Mutations in a minibinder against an Akkermansia LprI-like domain

The binder covers a helical surface of the lysozyme inhibitor LprI-like N-terminal domain-containing protein from Akkermansia. Aromatic and aliphatic side chains form a hydrophobic patch on this surface, with acidic, basic and amide groups around it. The binder is an 89-residue minibinder. All structures and effects described here come from computation, and none has been measured in an experiment.

Target sequence: MKTMPLILLLIFSGNVSKGIPEEQGNRPVADEQGLTVLLKKSSSPNNEQQANRIRVELWFYWEKRLQRVYQRLQQHYALRPELAEPLKISQQAWLTARDTTMHAYGFCLKKGKENKKEDGWFKANMNIMIIEMTETRCRILEELLAIIQSCDL

Starting binder sequence: MSDEDLNDFIFTAIKFAKYFASDLGLSEDALEFLDELEELDPDDYAEEVSIDALRRLVSIAESGLKKKNPPFRVKEIVEDLKEYLEENE

In silico complex, binder last:
């Protein structure tokens, strides 16, 4: 259960001494239930092809969750326009970095097929990589939103 | 393109189209079409998804790719599906 780095915990510790409500750490239950279902499915696939399909579902779960948290940040920044531009630049840069990384990996997948290498390993790693990048970005933005909401920023 | 790859690409296109369904303003008929595809076993897509159905799915997915910041991997998959359609027309 490592959902928050130590440095972020120290930040929250400072805020707790100021009477921060104890309920602020809770995530939406529906999001966590959907994730739990997908993670349970991913632990016992029938074969690697089915495993990769579950990974596609996990990828789009995190895409939707990322879209949702970014929209909530944009709504908050509609009242704070001096913060809106850095967030927009950050999100555009991150999307470009993710997509160019995935493009480069897609080229490796095509070269593996041309050389008649086993491509199942490449497919699995590509899906794992996009899930991890998207989840990490999503959790960072959710932490930002939680901090902003806790401090009335 | 192997049947295994075709199955995986069709599966991914369906999930992408469903993910962007509200953003695309998909008609009730288009949403019902996607639901019918999801009722099929993905291992059977190459056999059970007709060329006409695949063409419709690709058209829906292409409309989603016109959105700002679509995932690049989906663009690659849709391009491969279009090549498949051209070879089997």
């Amino acid at each position: 259960m490592k959902t928050m780095p130590l440095i972020l915990l120290l930040i929250f510790s400072g805020n707790v001494s100021k009477g921060i409500p104890e309920e602020q750490g809770n995530r939406p239950v529906a999001d966590e239930q959907g994730l739990t279902v997908l993670l349970k499915k991913s632990s016992s696939p029938n074969n690697e092809q089915q495993a990769n399909r579950i990974r596609v579902e996990l990828w789009f779960y995190w895409e939707k969750r990322l879209q949702r948290v970014y929209q909530r940040l944009q709504q908050h920044y509609a009242l704070r326009p001096e913060l809106a531009e850095p967030l927009k630049i950050s999100q555009q840069a991150w999307l470009t970095a993710r997509d160019t990384t995935m493009h480069a990996y897609g080229f490796c997948l095509k070269k593996g097929k041309e050389n008649k290498k086993e491509d199942g390993w490449f497919k699995a790693n590509m899906n794992i990589m996009i899930i991890e990048m998207t989840e990490t970005r999503c959790r960072i933005l959710e932490e930002l939103l939680a901090i902003i909401q806790s401090c009335d920023l | 393109m192997s049947d295994e790859d075709l199955n995986d690409f069709i599966f991914t296109a369906i999930k992408f189209a469903k993910y962007f369904a509200s953003d695309l303003g998909l008609s009730e008929d288009a949403l019902e079409f996607l639901d019918e595809l999801e009722e099929l076993d993905p291992d059977d897509y190459a056999e059970e998804v007709s060329i006409d159905a695949l063409r419709r799915l690709v058209s829906i997915a292409e409309s989603g790719l016109k959105k700002k910041n679509p995932p690049f991997r989906v663009k690659e998959i849709v391009e491969d599906l279009k090549e498949y359609l051209e070879e089997n027309e």

In the starting model, the binder's first helix lies across target R53, V56, E57 and F60. Its third helix also meets target R53, and the loop before its fifth helix reaches target W59, L95 and their neighbors. Every mutation is in the binder. Each variant is made from, and compared with, the incumbent, meaning the best design up to that point.

Variant 1. The mutations are D to R at position 5 and P to L at position 42, and their predicted effect on binding is a reduction. Binder D5, in the first helix, forms a salt bridge with target K123 while lying near the like charge of target D119. Arginine has no steady contact with either. In the third helix, L42 rests against target R53 as the proline does. The lost salt bridge is a plausible cost, but the two mutations cannot be separated, and the starting design remains the incumbent.

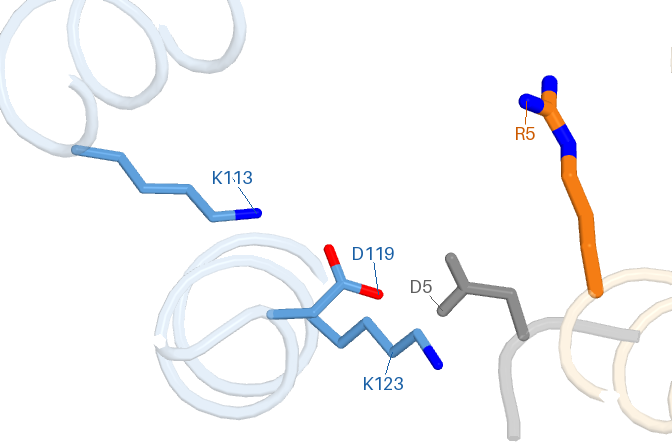
D to R at position 5 near target K113, D119 and K123, with the old side chain in gray, the new one in orange and target residues in blue. These views use one predicted model apiece and draw its polar contacts as dashes; a bond that most other predictions lack is treated as absent in the text.

Variant 2. It seems that F to Y at position 11 with Y to N at position 19 is inconsequential for predicted binding. Binder F11 lies against target R53, V56 and E57. Tyrosine keeps the ring against the first two and hydrogen bonds to the third. Further along the helix, N19 sits against target F60 and K64, which Y19 only grazes. Elsewhere, binder D8 loses its salt bridge with target R53. Gains and losses may cancel, and neither mutation is kept.

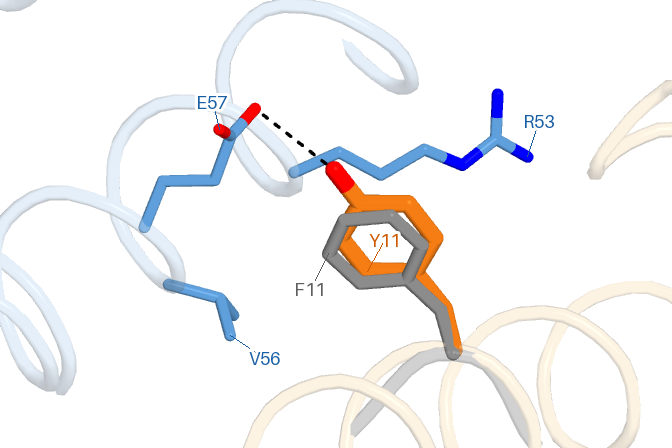
F to Y at position 11, with target R53, V56 and E57.

Variant 3. The binder is changed by F to L at position 11 and K to H at position 68. What follows in the prediction is a large impairment of binding. Leucine still meets target R53 and V56 but no longer reaches E57, and binder K15 also loses its contact with that glutamate. In the loop, K68 only brushes target Q92, and histidine makes no steady contact. Loss of the broad, flat ring at position 11 is the likelier cause, although it is not tested alone. The pair is discarded.

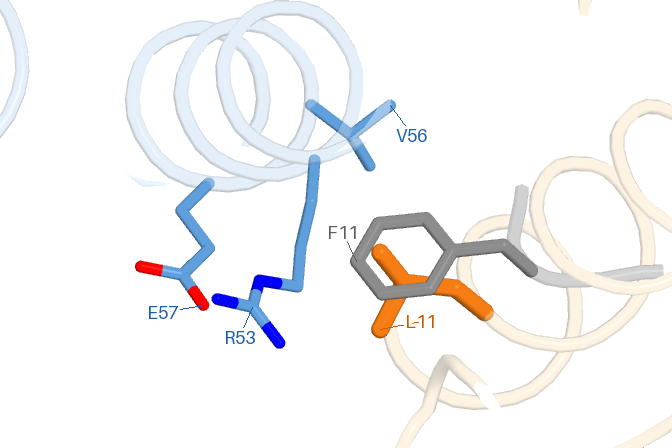
F to L at position 11, with target R53, V56 and E57.

Variant 4. With P to N at position 42 and D to E at position 43, the binder is predicted to perform worse than the incumbent. Asparagine stays against target R53 and adds a hydrogen bond to it. Binder D43 forms a salt bridge with the same arginine, whereas the longer glutamate hardly touches it despite having the same charge. The hydrogen bond from binder D8 to target Q49 also disappears. The pair may disturb the local geometry around the arginine, and it is not carried forward.

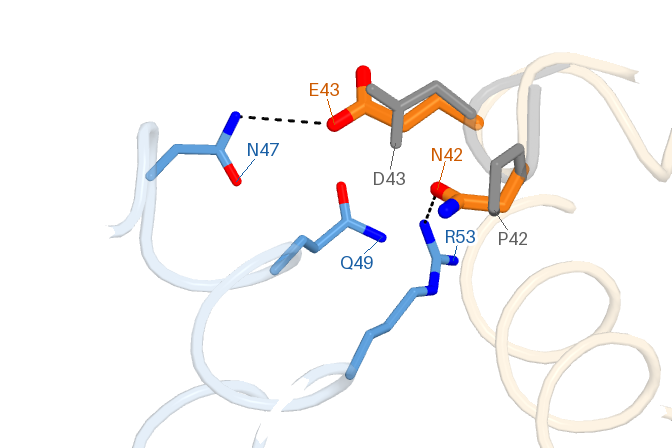
P to N at position 42 and D to E at position 43, with target N47, Q49 and R53.

Variant 5. With D to K at position 23, predicted binding gets worse. This position lies toward the end of the first helix, and both aspartate and lysine hydrogen bond to target Q67. The contacts therefore do not explain the decline. The reversed charge or the longer, more flexible side chain may be responsible. D23 stays.

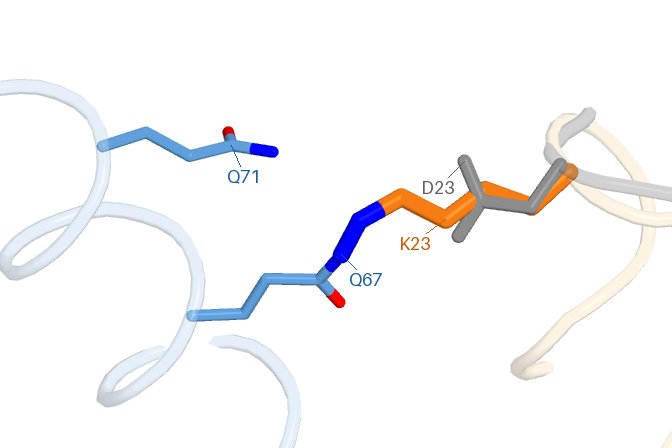
D to K at position 23, with target Q67 and Q71.

Variant 6. The predicted effect of D to Q at position 43, judged against the incumbent, is neutral. Glutamine gives up the salt bridge with target R53 and makes only glancing contact with that residue and target N47. Nearby, a hydrogen bond to target Q49 is lost from binder D8 and gained by binder E4. The salt bridge at position 43 thus appears dispensable, at least when a polar amide takes its place. With no gain, the incumbent stands.

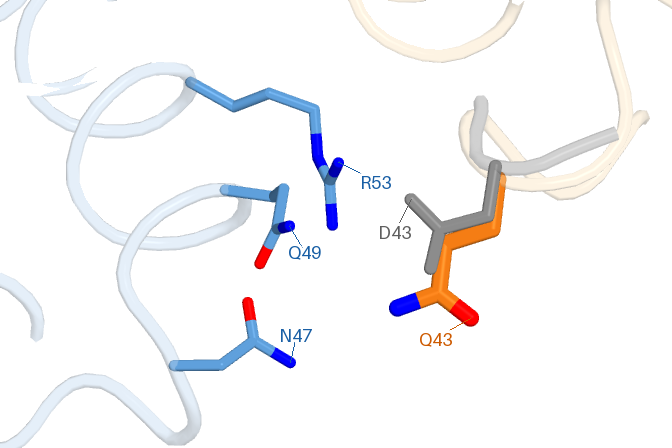
D to Q at position 43, with target N47, Q49 and R53.

Variant 7. In the model, D to L at position 43 with E to P at position 76 is unfavorable to binding. Leucine removes the salt bridge and only skims target Q49 and R53. Position 76, in the fifth helix, has no steady target contact before or after, yet the adjacent binder loop loses the contacts of N69 with target L95 and of F72 with target D99. Proline may distort that helix, or leucine may suit its polar surroundings poorly. Both are dropped.

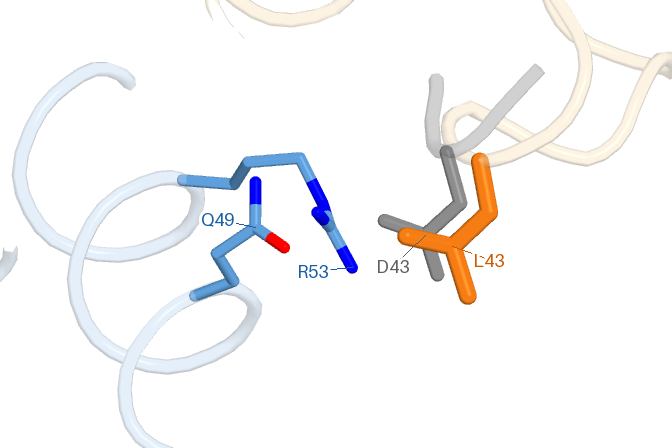
D to L at position 43, with target Q49 and R53.

Variant 8. The binder is changed by P to Q at position 42 alone, and the computed result is impaired binding. Glutamine remains against target R53 and adds hydrogen bonds to it through both backbone and side chain, so the contacts do not account for the loss. Leucine, asparagine and glutamine at this position all occur in poorer variants. One inference is that the rigid proline helps shape the third helix in a way that extra hydrogen bonds cannot replace. P42 is retained.

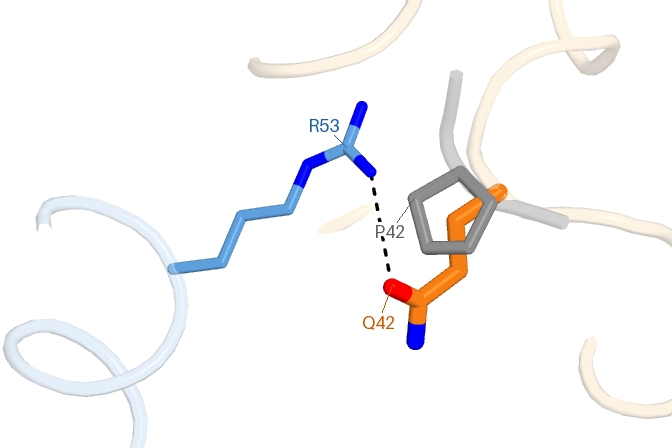
P to Q at position 42, with target R53.

Variant 9. The variant with F to Q at position 11 and D to Q at position 43 is predicted to perform far worse than the incumbent. No reliable bound arrangement emerges, so new contacts cannot be described. Because the mutation at position 43 is neutral alone, suspicion falls on position 11, where a flexible polar amide replaces the ring covering target R53, V56 and E57. This agrees with tyrosine being tolerated there and with the poor showing of the leucine variant. The incumbent is unchanged.

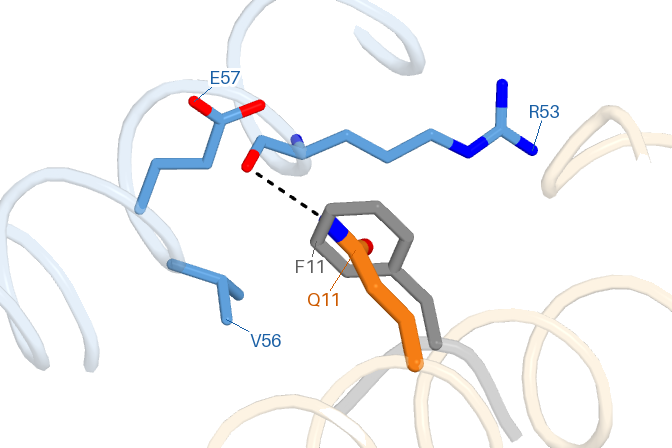
F to Q at position 11, with target R53, V56 and E57.

Variant 10. With D to K at position 5 and D to W at position 43, predicted binding gets much worse. The model cannot place this binder on the target with confidence. The two aspartates pair with target K123 and R53, respectively. Their replacements could put a positive charge near the lysine and a bulky ring near the arginine, but the share of each in the loss is unknown. Neither is adopted.

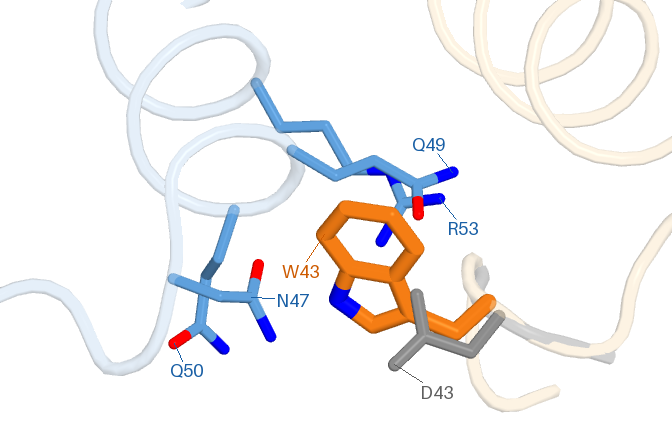
D to W at position 43, with the variant laid onto the earlier design's pose beside target N47, Q49, Q50 and R53.

Variant 11. The computed effect of D to Q at position 23 is a reduction in binding. Like aspartate and lysine, glutamine hydrogen bonds to target Q67, so that bond again fails to explain the difference. Since a neutral and a positive replacement both do worse, the position probably benefits from the negative charge or the short reach of aspartate, which is kept.

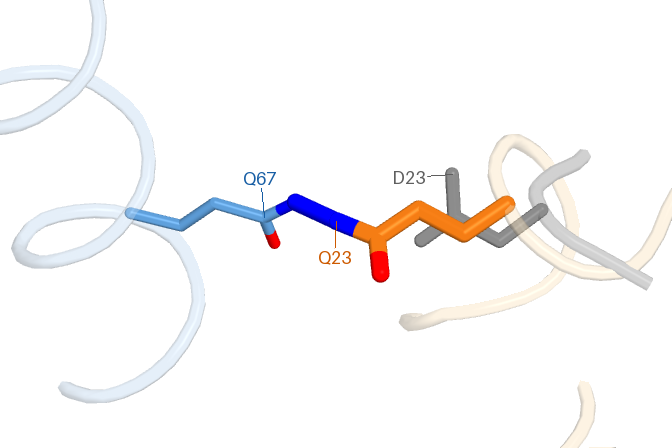
D to Q at position 23, with target Q67.

Variant 12. D to L at position 43, now with D to E at position 80, appears unfavorable to predicted binding. Leucine again trades the salt bridge for marginal contact with target R53, and binder D8 loses its bonds to target Q49 and R53. Position 80, in the fifth helix, has no steady target contact with either side chain. Two poorer variants now share L43, which suggests that this polar site accepts an amide more readily than a hydrocarbon, although leucine is never tested alone. The pair is set aside.

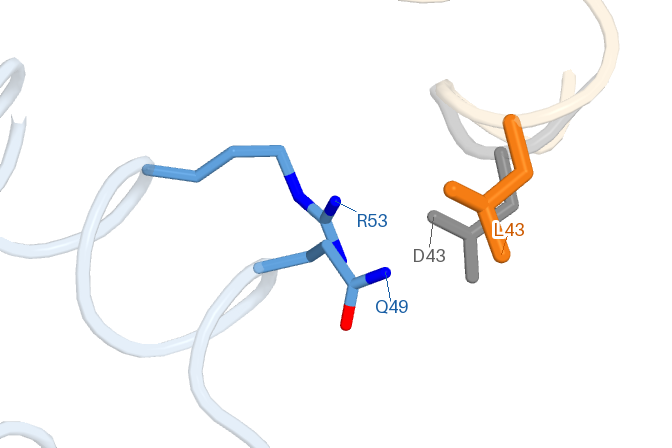
D to L at position 43, with target Q49 and R53.

Variant 13. The binder is changed by D to E at position 8 and E to V at position 76, with no net effect on predicted binding. Binder D8, in the first helix, hydrogen bonds to target Q49 and forms salt bridges with target R53 and K123. Glutamate keeps only the bridge to K123. V76 makes no steady target contact, while binder R73 gains a hydrogen bond to target N127. Either that bond compensates or the lost contacts contribute little. The incumbent stays.

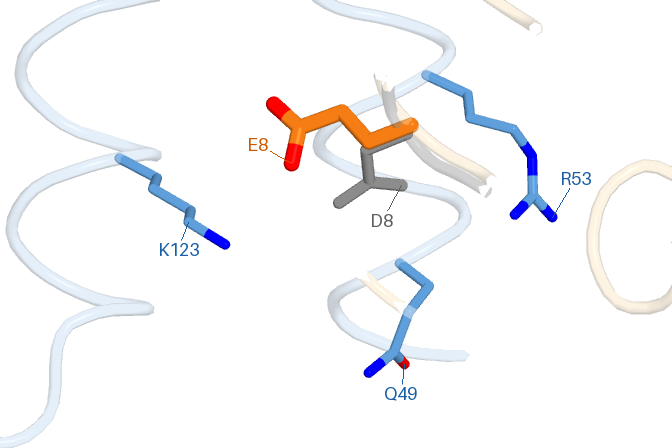
D to E at position 8, with target Q49, R53 and K123.

Variant 14. The variant with F to M at position 16 and Y to Q at position 19 is expected to bind less well than the incumbent. Methionine takes over the contact of binder F16 with target F60, and Q19 lies against target F60 and K64, which the tyrosine scarcely reaches. Binder N69 loses its contact with target L95. Flexible chains may cover the target's phenylalanine less effectively than two aromatic rings, though neither mutation is isolated. Both are left behind.

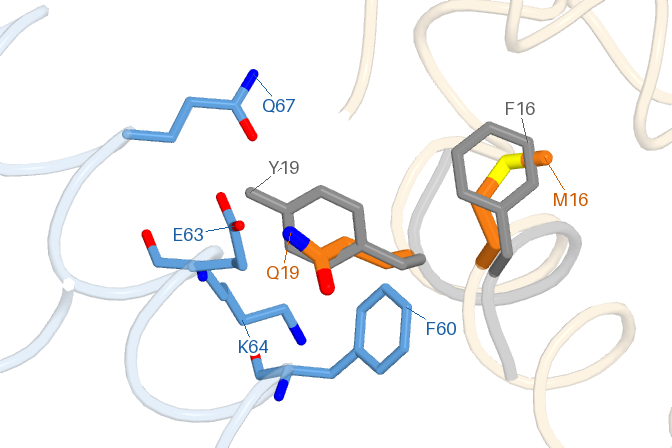
Y to Q at position 19 and F to M at position 16, with target F60, E63, K64 and Q67.

Variant 15. With F to I at position 20 and L to I at position 81, predicted binding gets better. These positions, in the first and fifth helices, have no steady target contact before or after. Binder K15 gains a contact with target V56 and binder T12 loses one with target F60, an exchange that does not readily explain the gain. The isoleucines may alter how the binder's own helices fit together, and neither can be credited alone. This variant becomes the incumbent.

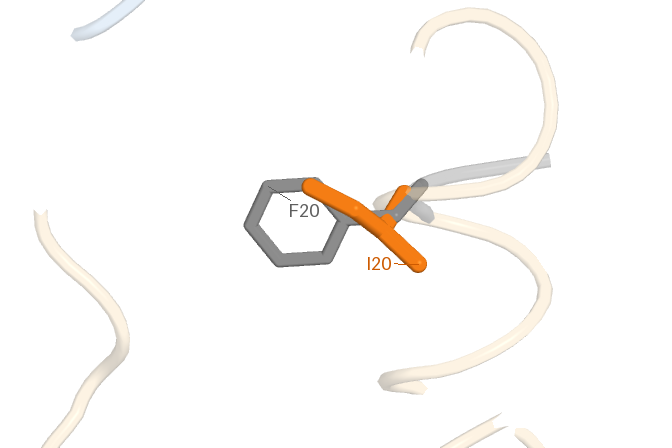
F to I at position 20, with no target residue close enough to be drawn.

Variant 16. The predicted effect of N to R at position 69, judged against the new incumbent, is an improvement. The loop asparagine only grazes target L95 in that design. Arginine lies along L95, hydrogen bonds to target T96 and forms a salt bridge with target D99. Its long aliphatic stem and charged tip appear well matched to a leucine beside polar and acidic groups. Binder P71 also gains contacts with target F60 and E63, and binder F72 with target M126, while a few contacts with target V56 and W59 are lost. R69 joins the two isoleucines in the incumbent.

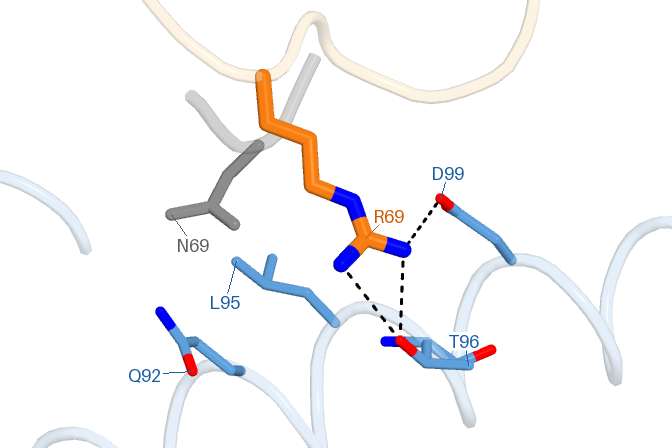
N to R at position 69, with target Q92, L95, T96 and D99.

Variant 17. It seems that Y to T at position 19, placed in this incumbent, is strongly unfavorable to predicted binding. Binder Y19 now rests against target F60, E63 and K64, and the shorter threonine misses E63. Binder P71 also loses target F60, and binder F72 loses target I130. The tyrosine may help seat the helix and loop together. Asparagine is tolerated here in variant 2, but alongside another mutation and in a design where Y19 hardly touches the target, so the ring's value may depend on context. Y19 is kept.

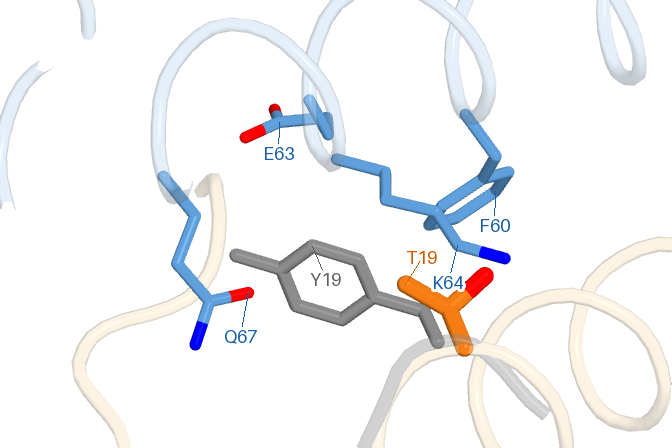
Y to T at position 19, with target F60, E63, K64 and Q67.

Variant 18. The binder is changed by K to I at position 15 and F to W at position 16, and the predicted consequence is impaired binding. Isoleucine meets target E57 and F60 as lysine does, and tryptophan remains against target F60, so the contacts offer no clear explanation. Removing a positive charge near the glutamate or crowding the site with a larger ring could each be costly. Neither mutation is carried forward.

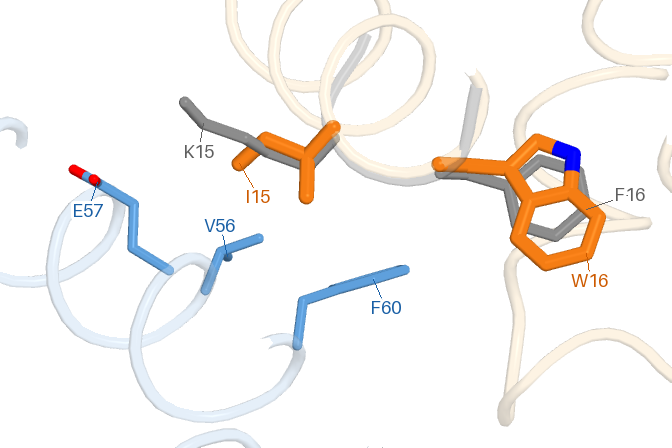
K to I at position 15 and F to W at position 16, with target V56, E57 and F60.

The best design overall is variant 16, which carries F to I at position 20, N to R at position 69 and L to I at position 81. Its interface is modelled with confidence, and it is predicted to bind far better than the starting design.

Final binder sequence: MSDEDLNDFIFTAIKFAKYIASDLGLSEDALEFLDELEELDPDDYAEEVSIDALRRLVSIAESGLKKKRPPFRVKEIVEDIKEYLEENE

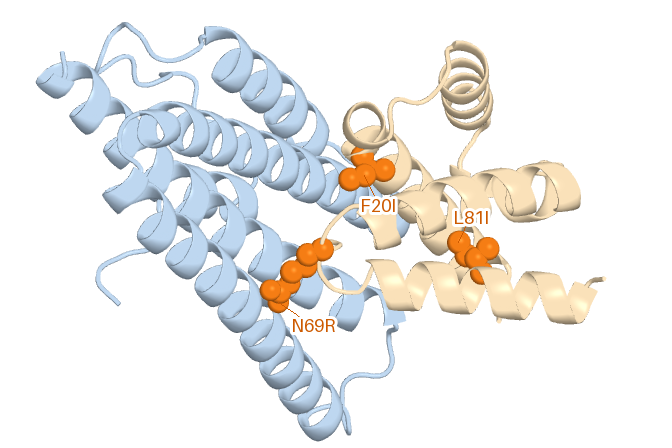
The final complex, with the target in pale blue, the binder in pale orange and the side chains that differ from the start as orange spheres.

The predictions favor a binder whose first helix presents aromatic rings to this target. Position 11 takes phenylalanine, or apparently tyrosine, against target R53, V56 and E57. Binder T12, K15, F16 and Y19 gather around target F60, with the lysine also meeting target E57. In the loop, the favored residue at position 69 is arginine, which spans target L95, T96 and D99. Beside it, binder P71 covers target W59, F60 and E63, and binder F72 covers target M102, H103, M126 and I130. Isoleucines at positions 20 and 81 are favored as a pair, although neither makes steady contact with the target.

Around this core, the predictions favor keeping acidic residues at binder positions 5 and 8 near target K123, aspartate at 23, proline at 42, and aspartate or glutamine at 43 near target R53. They disfavor a nonaromatic residue at 11, threonine at 19, and lysine or glutamine at 23. With less certainty, since these mutations occur only in pairs, they also disfavor a positive charge at 5 and a hydrophobic side chain at 43. An added hydrogen bond does not by itself improve predicted binding, as glutamine at position 42 shows.